Student: A glutamine on a helix sits in the middle of this site, with a glutamate and threonines nearby. The target is 5-carboxymethyl-2-hydroxymuconate isomerase from Chitinivorax, and the binder is a nanobody, numbered sequentially along its chain.

Target: MPHLILEYTANLHPHADRQALFHRLHETMMASGEFLLDEIKSRAICLDDYFVGAGGDHHAFAHLKIHMLDKRDGAVMARIAQSLLPVLSEAYQTALTSLQCQICVEVVPIRSDGYFKVVS

Starting nanobody: QVQLVESGGGLVQAGGSLRLSCAASGYTSGIRAVGWYRQAPGKERELVAGIIFDFDLPYYADSVKGRFTISRDNAKNTVYLQMNSLKPEDTAVYYCAANVRGSPTGLYWGQGTQVTVSS

How do they meet?

Tutor: Everything we say about structures and binding comes from computation, not measurement. That glutamine is the target's Q93. The binder's CDR2 loop lies along its helix, while CDR3 reaches the helix end and Q100 on the following strand. We compare each variant with the baseline, the best design so far.

Student: Suppose L57F/N99R were present. Would this be a poorer binder?

Tutor: Yes, it is predicted to be far poorer, with no reliable placement. The binder's L57 rests against the target's E90 and Q93. N99, in CDR3, hydrogen-bonds to the target backbone at L96, T97 and L99, and to Q100. Arginine may be too long for that arrangement, but either substitution could be responsible.

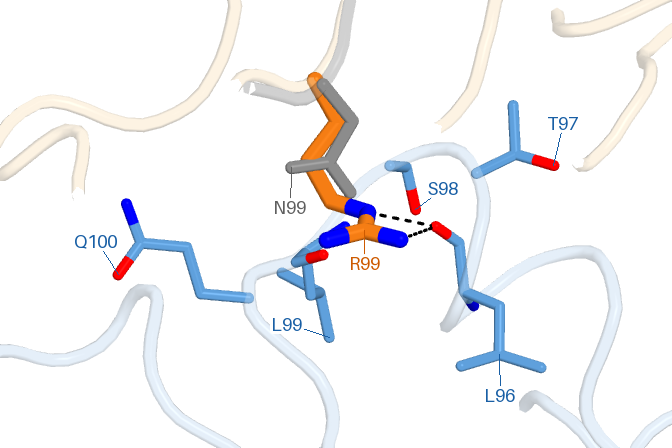
N99R beside target residues L96 to Q100, with the old side chain gray, the new one orange and the target blue. In every panel, a dashed line is a polar contact in that particular model; the text goes by what most predictions agree on, which may be fewer bonds.

Student: How does S103P alter recognition of the target?

Tutor: Predicted recognition worsens greatly, and the binding mode becomes uncertain. S103 in CDR3 only grazes the target's H58 and Q100, so lost contacts explain little. Proline may restrict the loop unfavorably in this particular sequence.

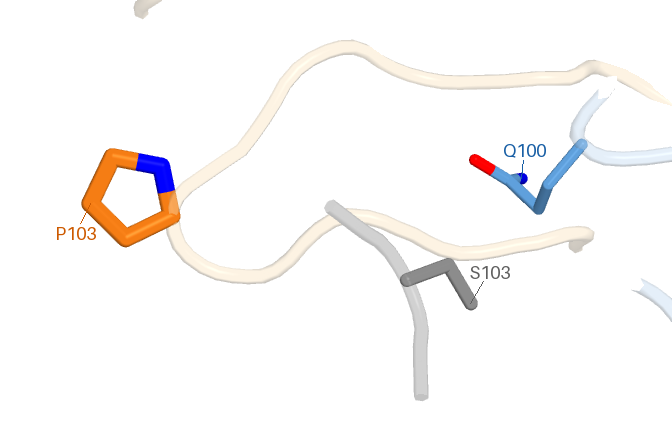
S103P laid onto the earlier pose, near target Q100.

Student: I wonder whether G35A makes a weaker binder.

Tutor: Much weaker, by prediction. G35 in CDR1 lightly touches the target's T97, and with alanine no convincing complex emerges. Perhaps there is no room even for a methyl group.

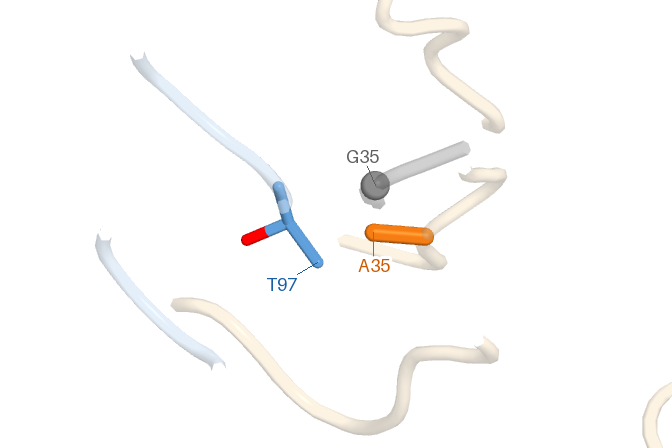
G35A beside target T97.

Student: Suppose we had G35E/L57I. Would binding suffer?

Tutor: Yes, severely in the prediction, with no dependable pose. Glutamate adds bulk and charge beside the target's T97, while isoleucine reshapes the contact with E90 and Q93. Since alanine at 35 already fares badly, glutamate could suffice, and L57I cannot be judged separately.

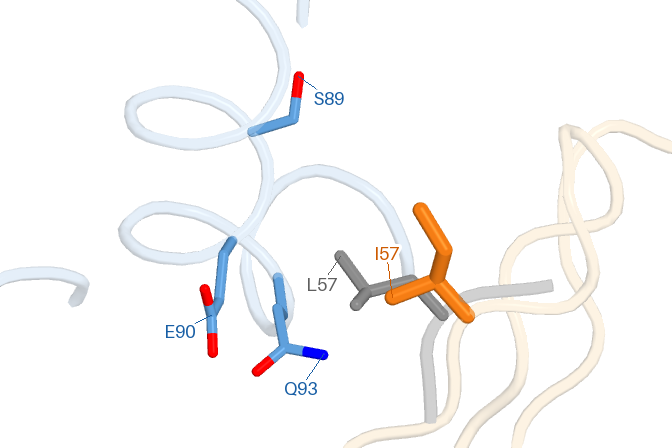
L57I laid onto the earlier pose, near target S89, E90 and Q93.

Student: How does P58I affect recognition?

Tutor: Predicted recognition improves, and this becomes the baseline. P58 in CDR2 hydrogen-bonds through its backbone to the target's Q93, which isoleucine merely brushes here. Elsewhere, the binder's S103 gains a backbone hydrogen bond to the target's H58, while R32 loses its bond to Q100. These exchanges do not clearly explain the gain, though removing proline may let CDR2 settle differently.

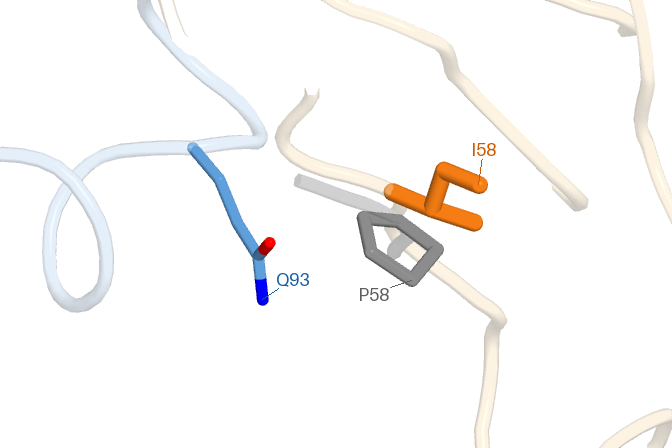
P58I beside target Q93.

Student: Could you tell me whether adding I52V weakens binding?

Tutor: It is predicted to strengthen it, so we keep it alongside P58I. In CDR2, isoleucine touches the target's Q93 and L96, and valine retains L96. The binder's F55 now lies against P86 and S89, and the backbone bond to the target's H58 passes from S103 to P104. A smaller hydrophobic side chain may let the loop sit more snugly along the helix.

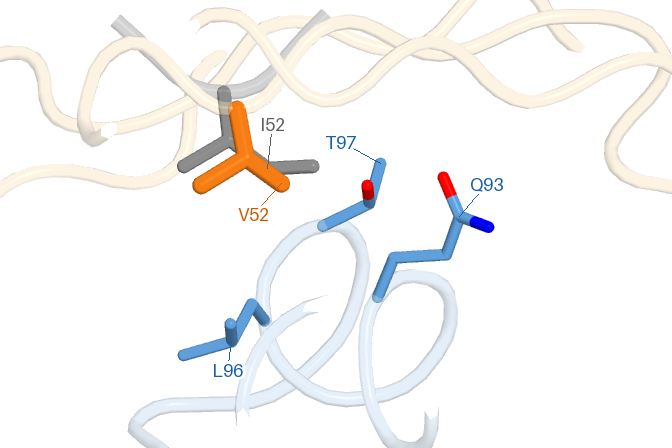
I52V with target Q93, L96 and T97.

Student: Suppose T105S were present. Would the binder be poorer?

Tutor: No, it is expected to be about as good, and the baseline stays. T105 in CDR3 just skims the target's H58, and serine makes no lasting contact. The methyl group seems to matter little here.

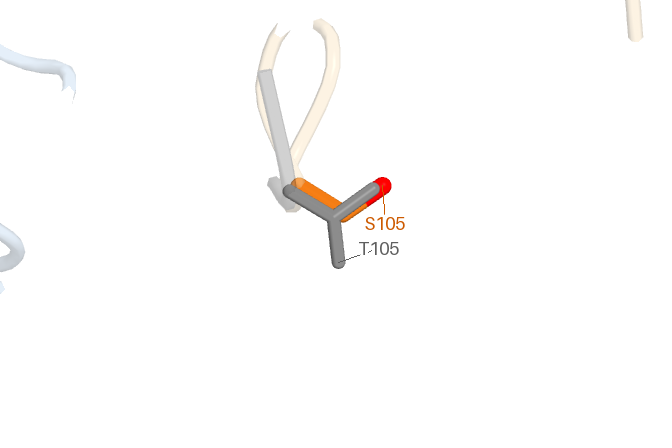
T105S, with no target residue close enough to draw.

Student: What does R32K/S103P do to recognition?

Tutor: Recognition improves in the prediction, and both substitutions join the baseline. Neither arginine nor lysine at 32, in CDR1, holds a stable target contact, and proline gives up serine's faint ones. The binder's T105 now leans on the target's Q100, while V100 and P104 lose backbone hydrogen bonds and L107 leaves the target's S98. That suggests CDR3 rearranges, without showing why it helps.

S103P alone did badly in the starting design, so its effect apparently depends on the surrounding sequence. Neither substitution can take sole credit.

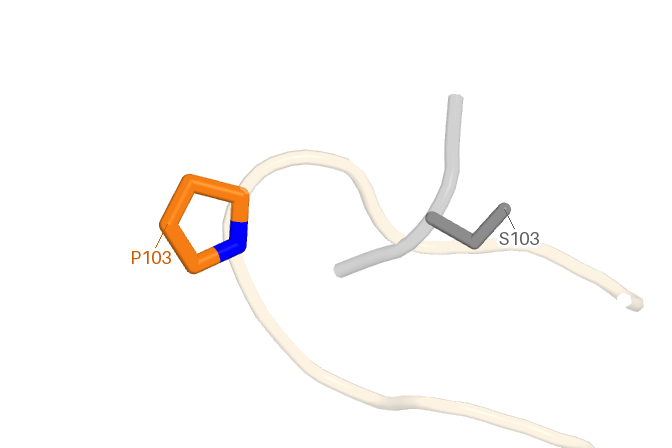
S103P with the old binder laid onto the new pose and no target residue close enough to draw.

Student: I am curious whether I58Q gives a weaker binder.

Tutor: Not weaker, just about equivalent in the prediction, so isoleucine stays. In the current baseline, I58 has a backbone hydrogen bond to the target's Q93, whereas glutamine makes only glancing contact. With such different side chains faring alike, hydrophobicity at 58 seems unnecessary.

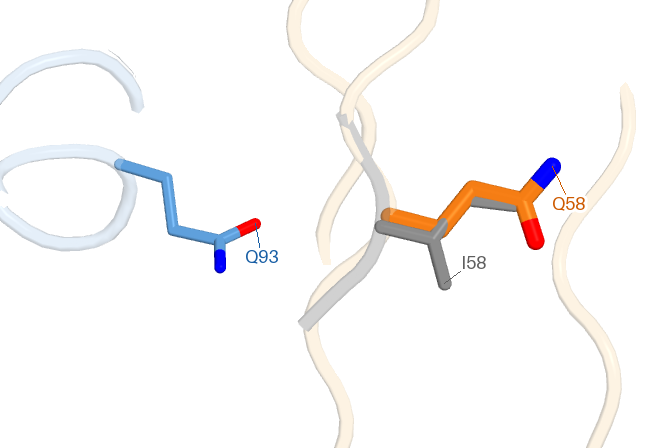
I58Q beside target Q93.

Student: Suppose F55K were present. Would that be a poorer binder?

Tutor: Yes, far poorer as modelled, with no trustworthy pose. F55 in CDR2 covers the target's L85, P86 and S89. A flat aromatic ring suits that largely nonpolar patch, and flexible, charged lysine probably cannot replace it.

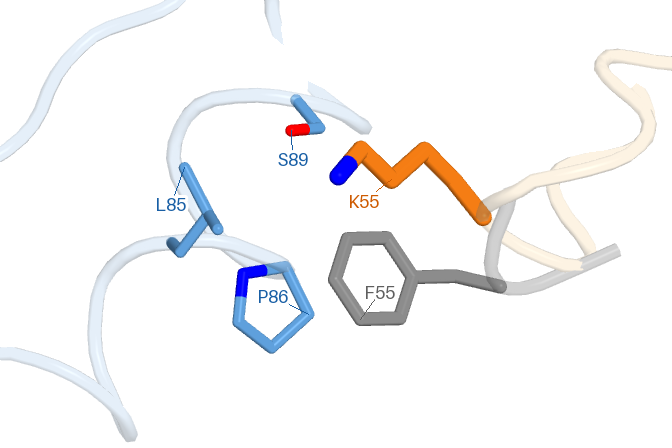
F55K laid onto the earlier pose, near target L85, P86 and S89.

Student: How does V34E change recognition?

Tutor: Predicted recognition worsens sharply. Either residue at this CDR1 position hardly meets the target's T97. The binder's A33 gains contact with T97 and L107 with S98, while I58 loses its backbone bond to Q93. Those changes hardly account for so large a drop. This position usually faces a nanobody's core, so a buried charge may disturb the fold.

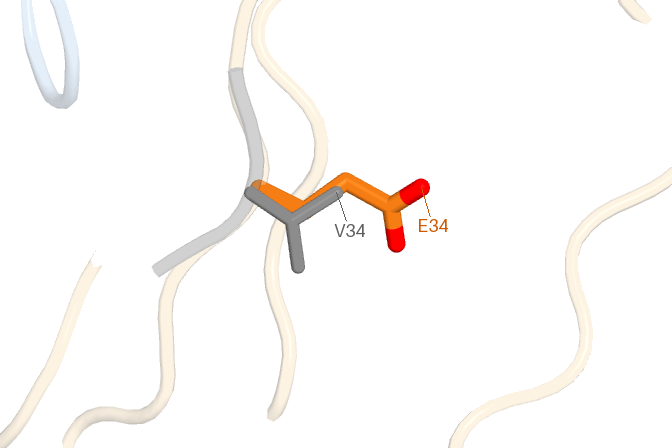
V34E, with no target residue close enough to draw.

Student: Might you tell me whether D54I/I58P weakens the binder?

Tutor: Yes, it is predicted to be weaker. Position 54 in CDR2 has no persistent target contact either way, and proline keeps the backbone bond from 58 to the target's Q93. However, the binder's L57 loses contact with Q93, and Y59 loses its backbone bond to it. This fits the earlier gain on removing proline, although D54I may contribute.

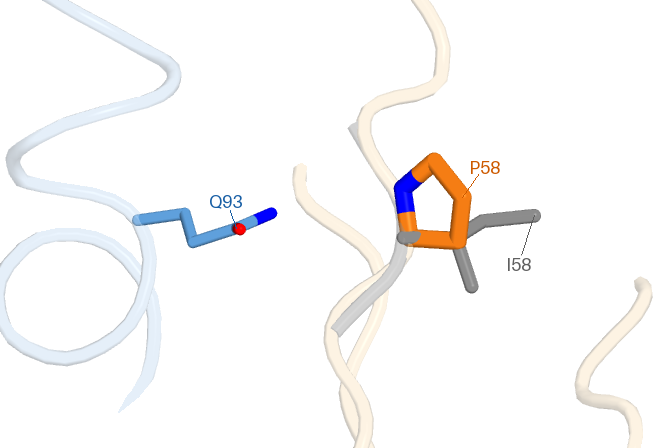
I58P beside target Q93.

Student: Suppose we had F55L/Y59T. Would binding be poorer?

Tutor: Yes, much poorer by prediction, and the binder shifts on the target. Leucine only grazes the target's P86 and S89 and misses L85. Threonine at 59 still touches Q93 and T94 but lacks tyrosine's backbone bond to Q93. The binder's V52 also comes off Q93, and N99 stops pressing against T97. Shrinking both CDR2 aromatics probably loosens the hold on the helix, though we cannot divide the blame.

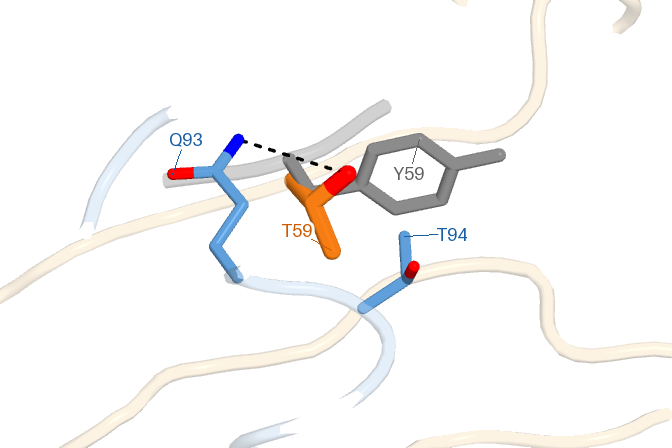
Y59T beside target Q93 and T94.

Student: How is recognition altered by F55Y/G106E?

Tutor: It worsens greatly in the prediction. Tyrosine keeps the target's L85 and P86 but loses S89, and glutamate at 106 in CDR3 drops glycine's slight contact with Q100. The binder's T105 gains a backbone bond to Q100 and L107 meets S98, evidently without compensating. The added hydroxyl or the loss of a flexible glycine could be at fault.

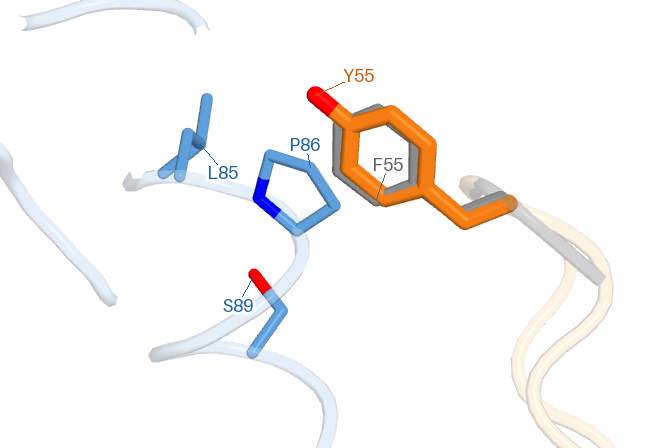
F55Y with target L85, P86 and S89.

Student: I wonder whether V52S makes the binder weaker.

Tutor: Yes, far weaker as computed. Valine in this baseline nestles against the target's Q93 and L96, while serine holds neither. The pose moves, and the binder's L57, I58 and Y59 lose interactions with Q93. Since valine beats both isoleucine and serine, the spot seems to favor something compact but still hydrophobic.

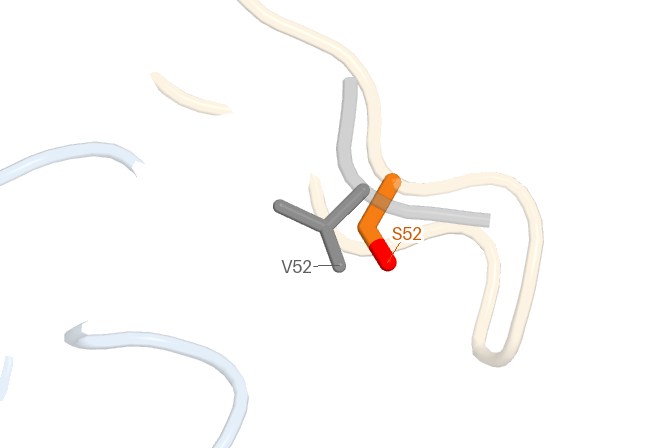
V52S with the old binder laid onto the new pose and no target residue close enough to draw.

Student: Suppose G50R were present. Would the binder be poorer?

Tutor: Yes, predicted binding is far poorer, and no credible pose is found. G50 in CDR2, like G35, just touches the target's T97. These glycines plausibly leave a hollow for the end of the helix, which arginine would obstruct.

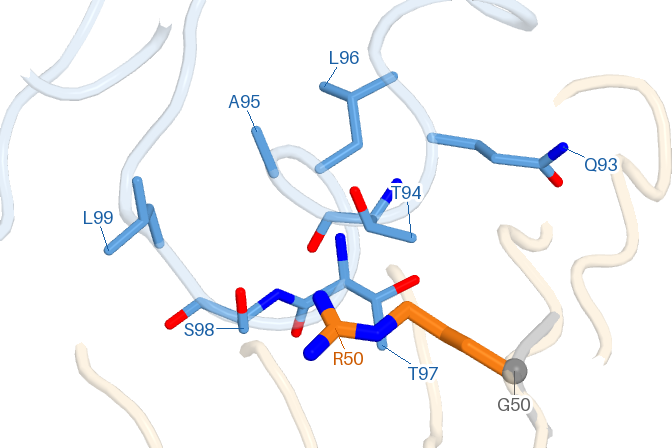
G50R laid onto the earlier pose, near target residues Q93 to L99.

Student: How does F55Y alone affect recognition?

Tutor: Predicted recognition is much worse. The binder shifts, and tyrosine keeps none of phenylalanine's contacts with the target's L85, P86 and S89. The binder's L57 and Y59 lose interactions with Q93, and N99 loses its packing against T97. So F55Y is damaging even without G106E, perhaps because the hydroxyl is hard to accommodate at this patch.

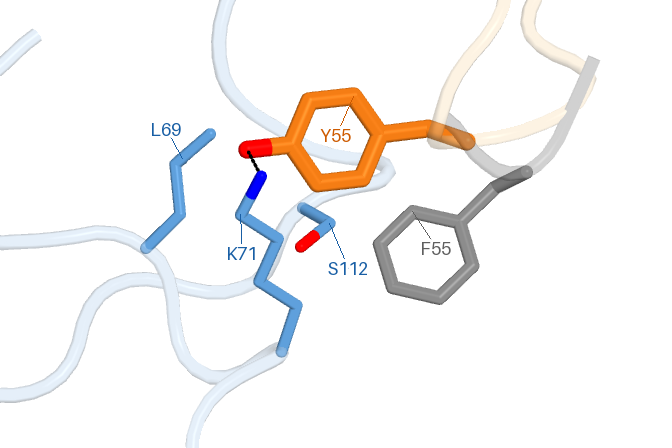
F55Y with the old binder laid onto the new pose, showing target L69, K71 and S112.

Student: Can you tell me whether G35N weakens binding?

Tutor: It does, greatly, in the prediction. Glycine's light touch on the target's T97 gives way to an unresolved binding mode. Nonpolar, charged and neutral polar replacements all do badly, which points to limited space more than to polarity.

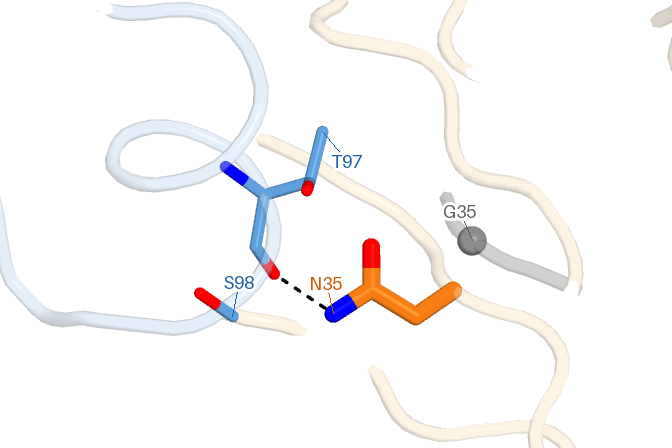
G35N beside target T97 and S98.

Student: Suppose N99W were present. Would this be a poorer binder?

Tutor: Yes, it is expected to be far poorer, with no reliable placement. Asparagine's small amide can donate and accept hydrogen bonds, which suits the target's backbone at L96, T97 and L99, and neighboring Q100. Bulky tryptophan probably cannot reproduce that network, and the same may apply to arginine earlier.

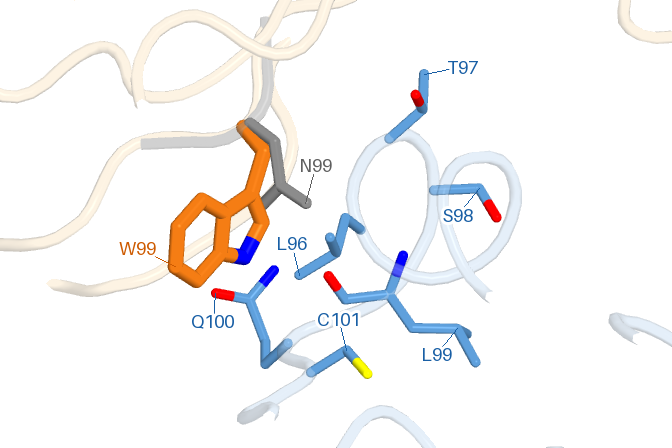
N99W laid onto the earlier pose, near target residues L96 to C101.

Student: Which design comes out best overall?

Tutor: The one carrying R32K/I52V/P58I/S103P. It is predicted to bind far better than the starting nanobody, with a confidently modelled interface.

Final nanobody: QVQLVESGGGLVQAGGSLRLSCAASGYTSGIKAVGWYRQAPGKERELVAGIVFDFDLIYYADSVKGRFTISRDNAKNTVYLQMNSLKPEDTAVYYCAANVRGPPTGLYWGQGTQVTVSS

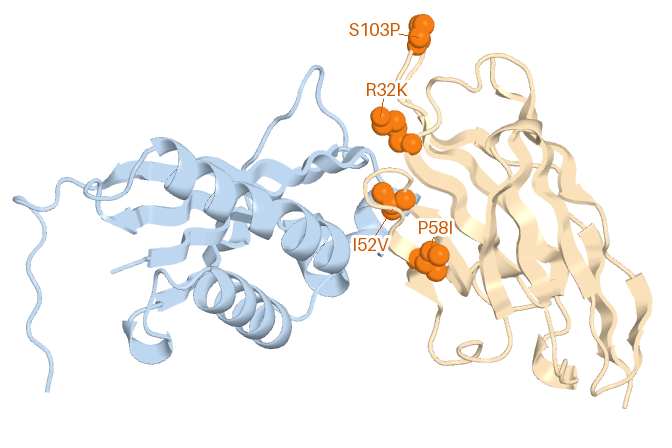
The whole final complex, with the target pale blue, the binder pale orange and side chains that differ from the start as orange spheres.

Student: What does this target want from a binder?

Tutor: The predictions favor a close fit along its helix. That means phenylalanine at binder position 55 over the target's L85, P86 and S89, and a compact hydrophobic valine at 52 against Q93 and L96. At the helix end, they favor asparagine at 99 to hydrogen-bond with the target's backbone and Q100.

Around the target's Q93, the best design uses L57 and Y59 for packing and the backbones of 58 and 59 for hydrogen bonds. Framework L47 meets T94 and T97. Positions 47, 57 and 59 are never changed alone, so their preferences are less certain. Isoleucine or glutamine serves at 58, and proline at 103 is favored only in the company of the other retained substitutions.

The predictions argue against adding side chains at the binder's G35 or G50, where the target's T97 seems to need room. They also disfavor charge at 34, serine at 52, lysine or tyrosine at 55, and bulk at 99.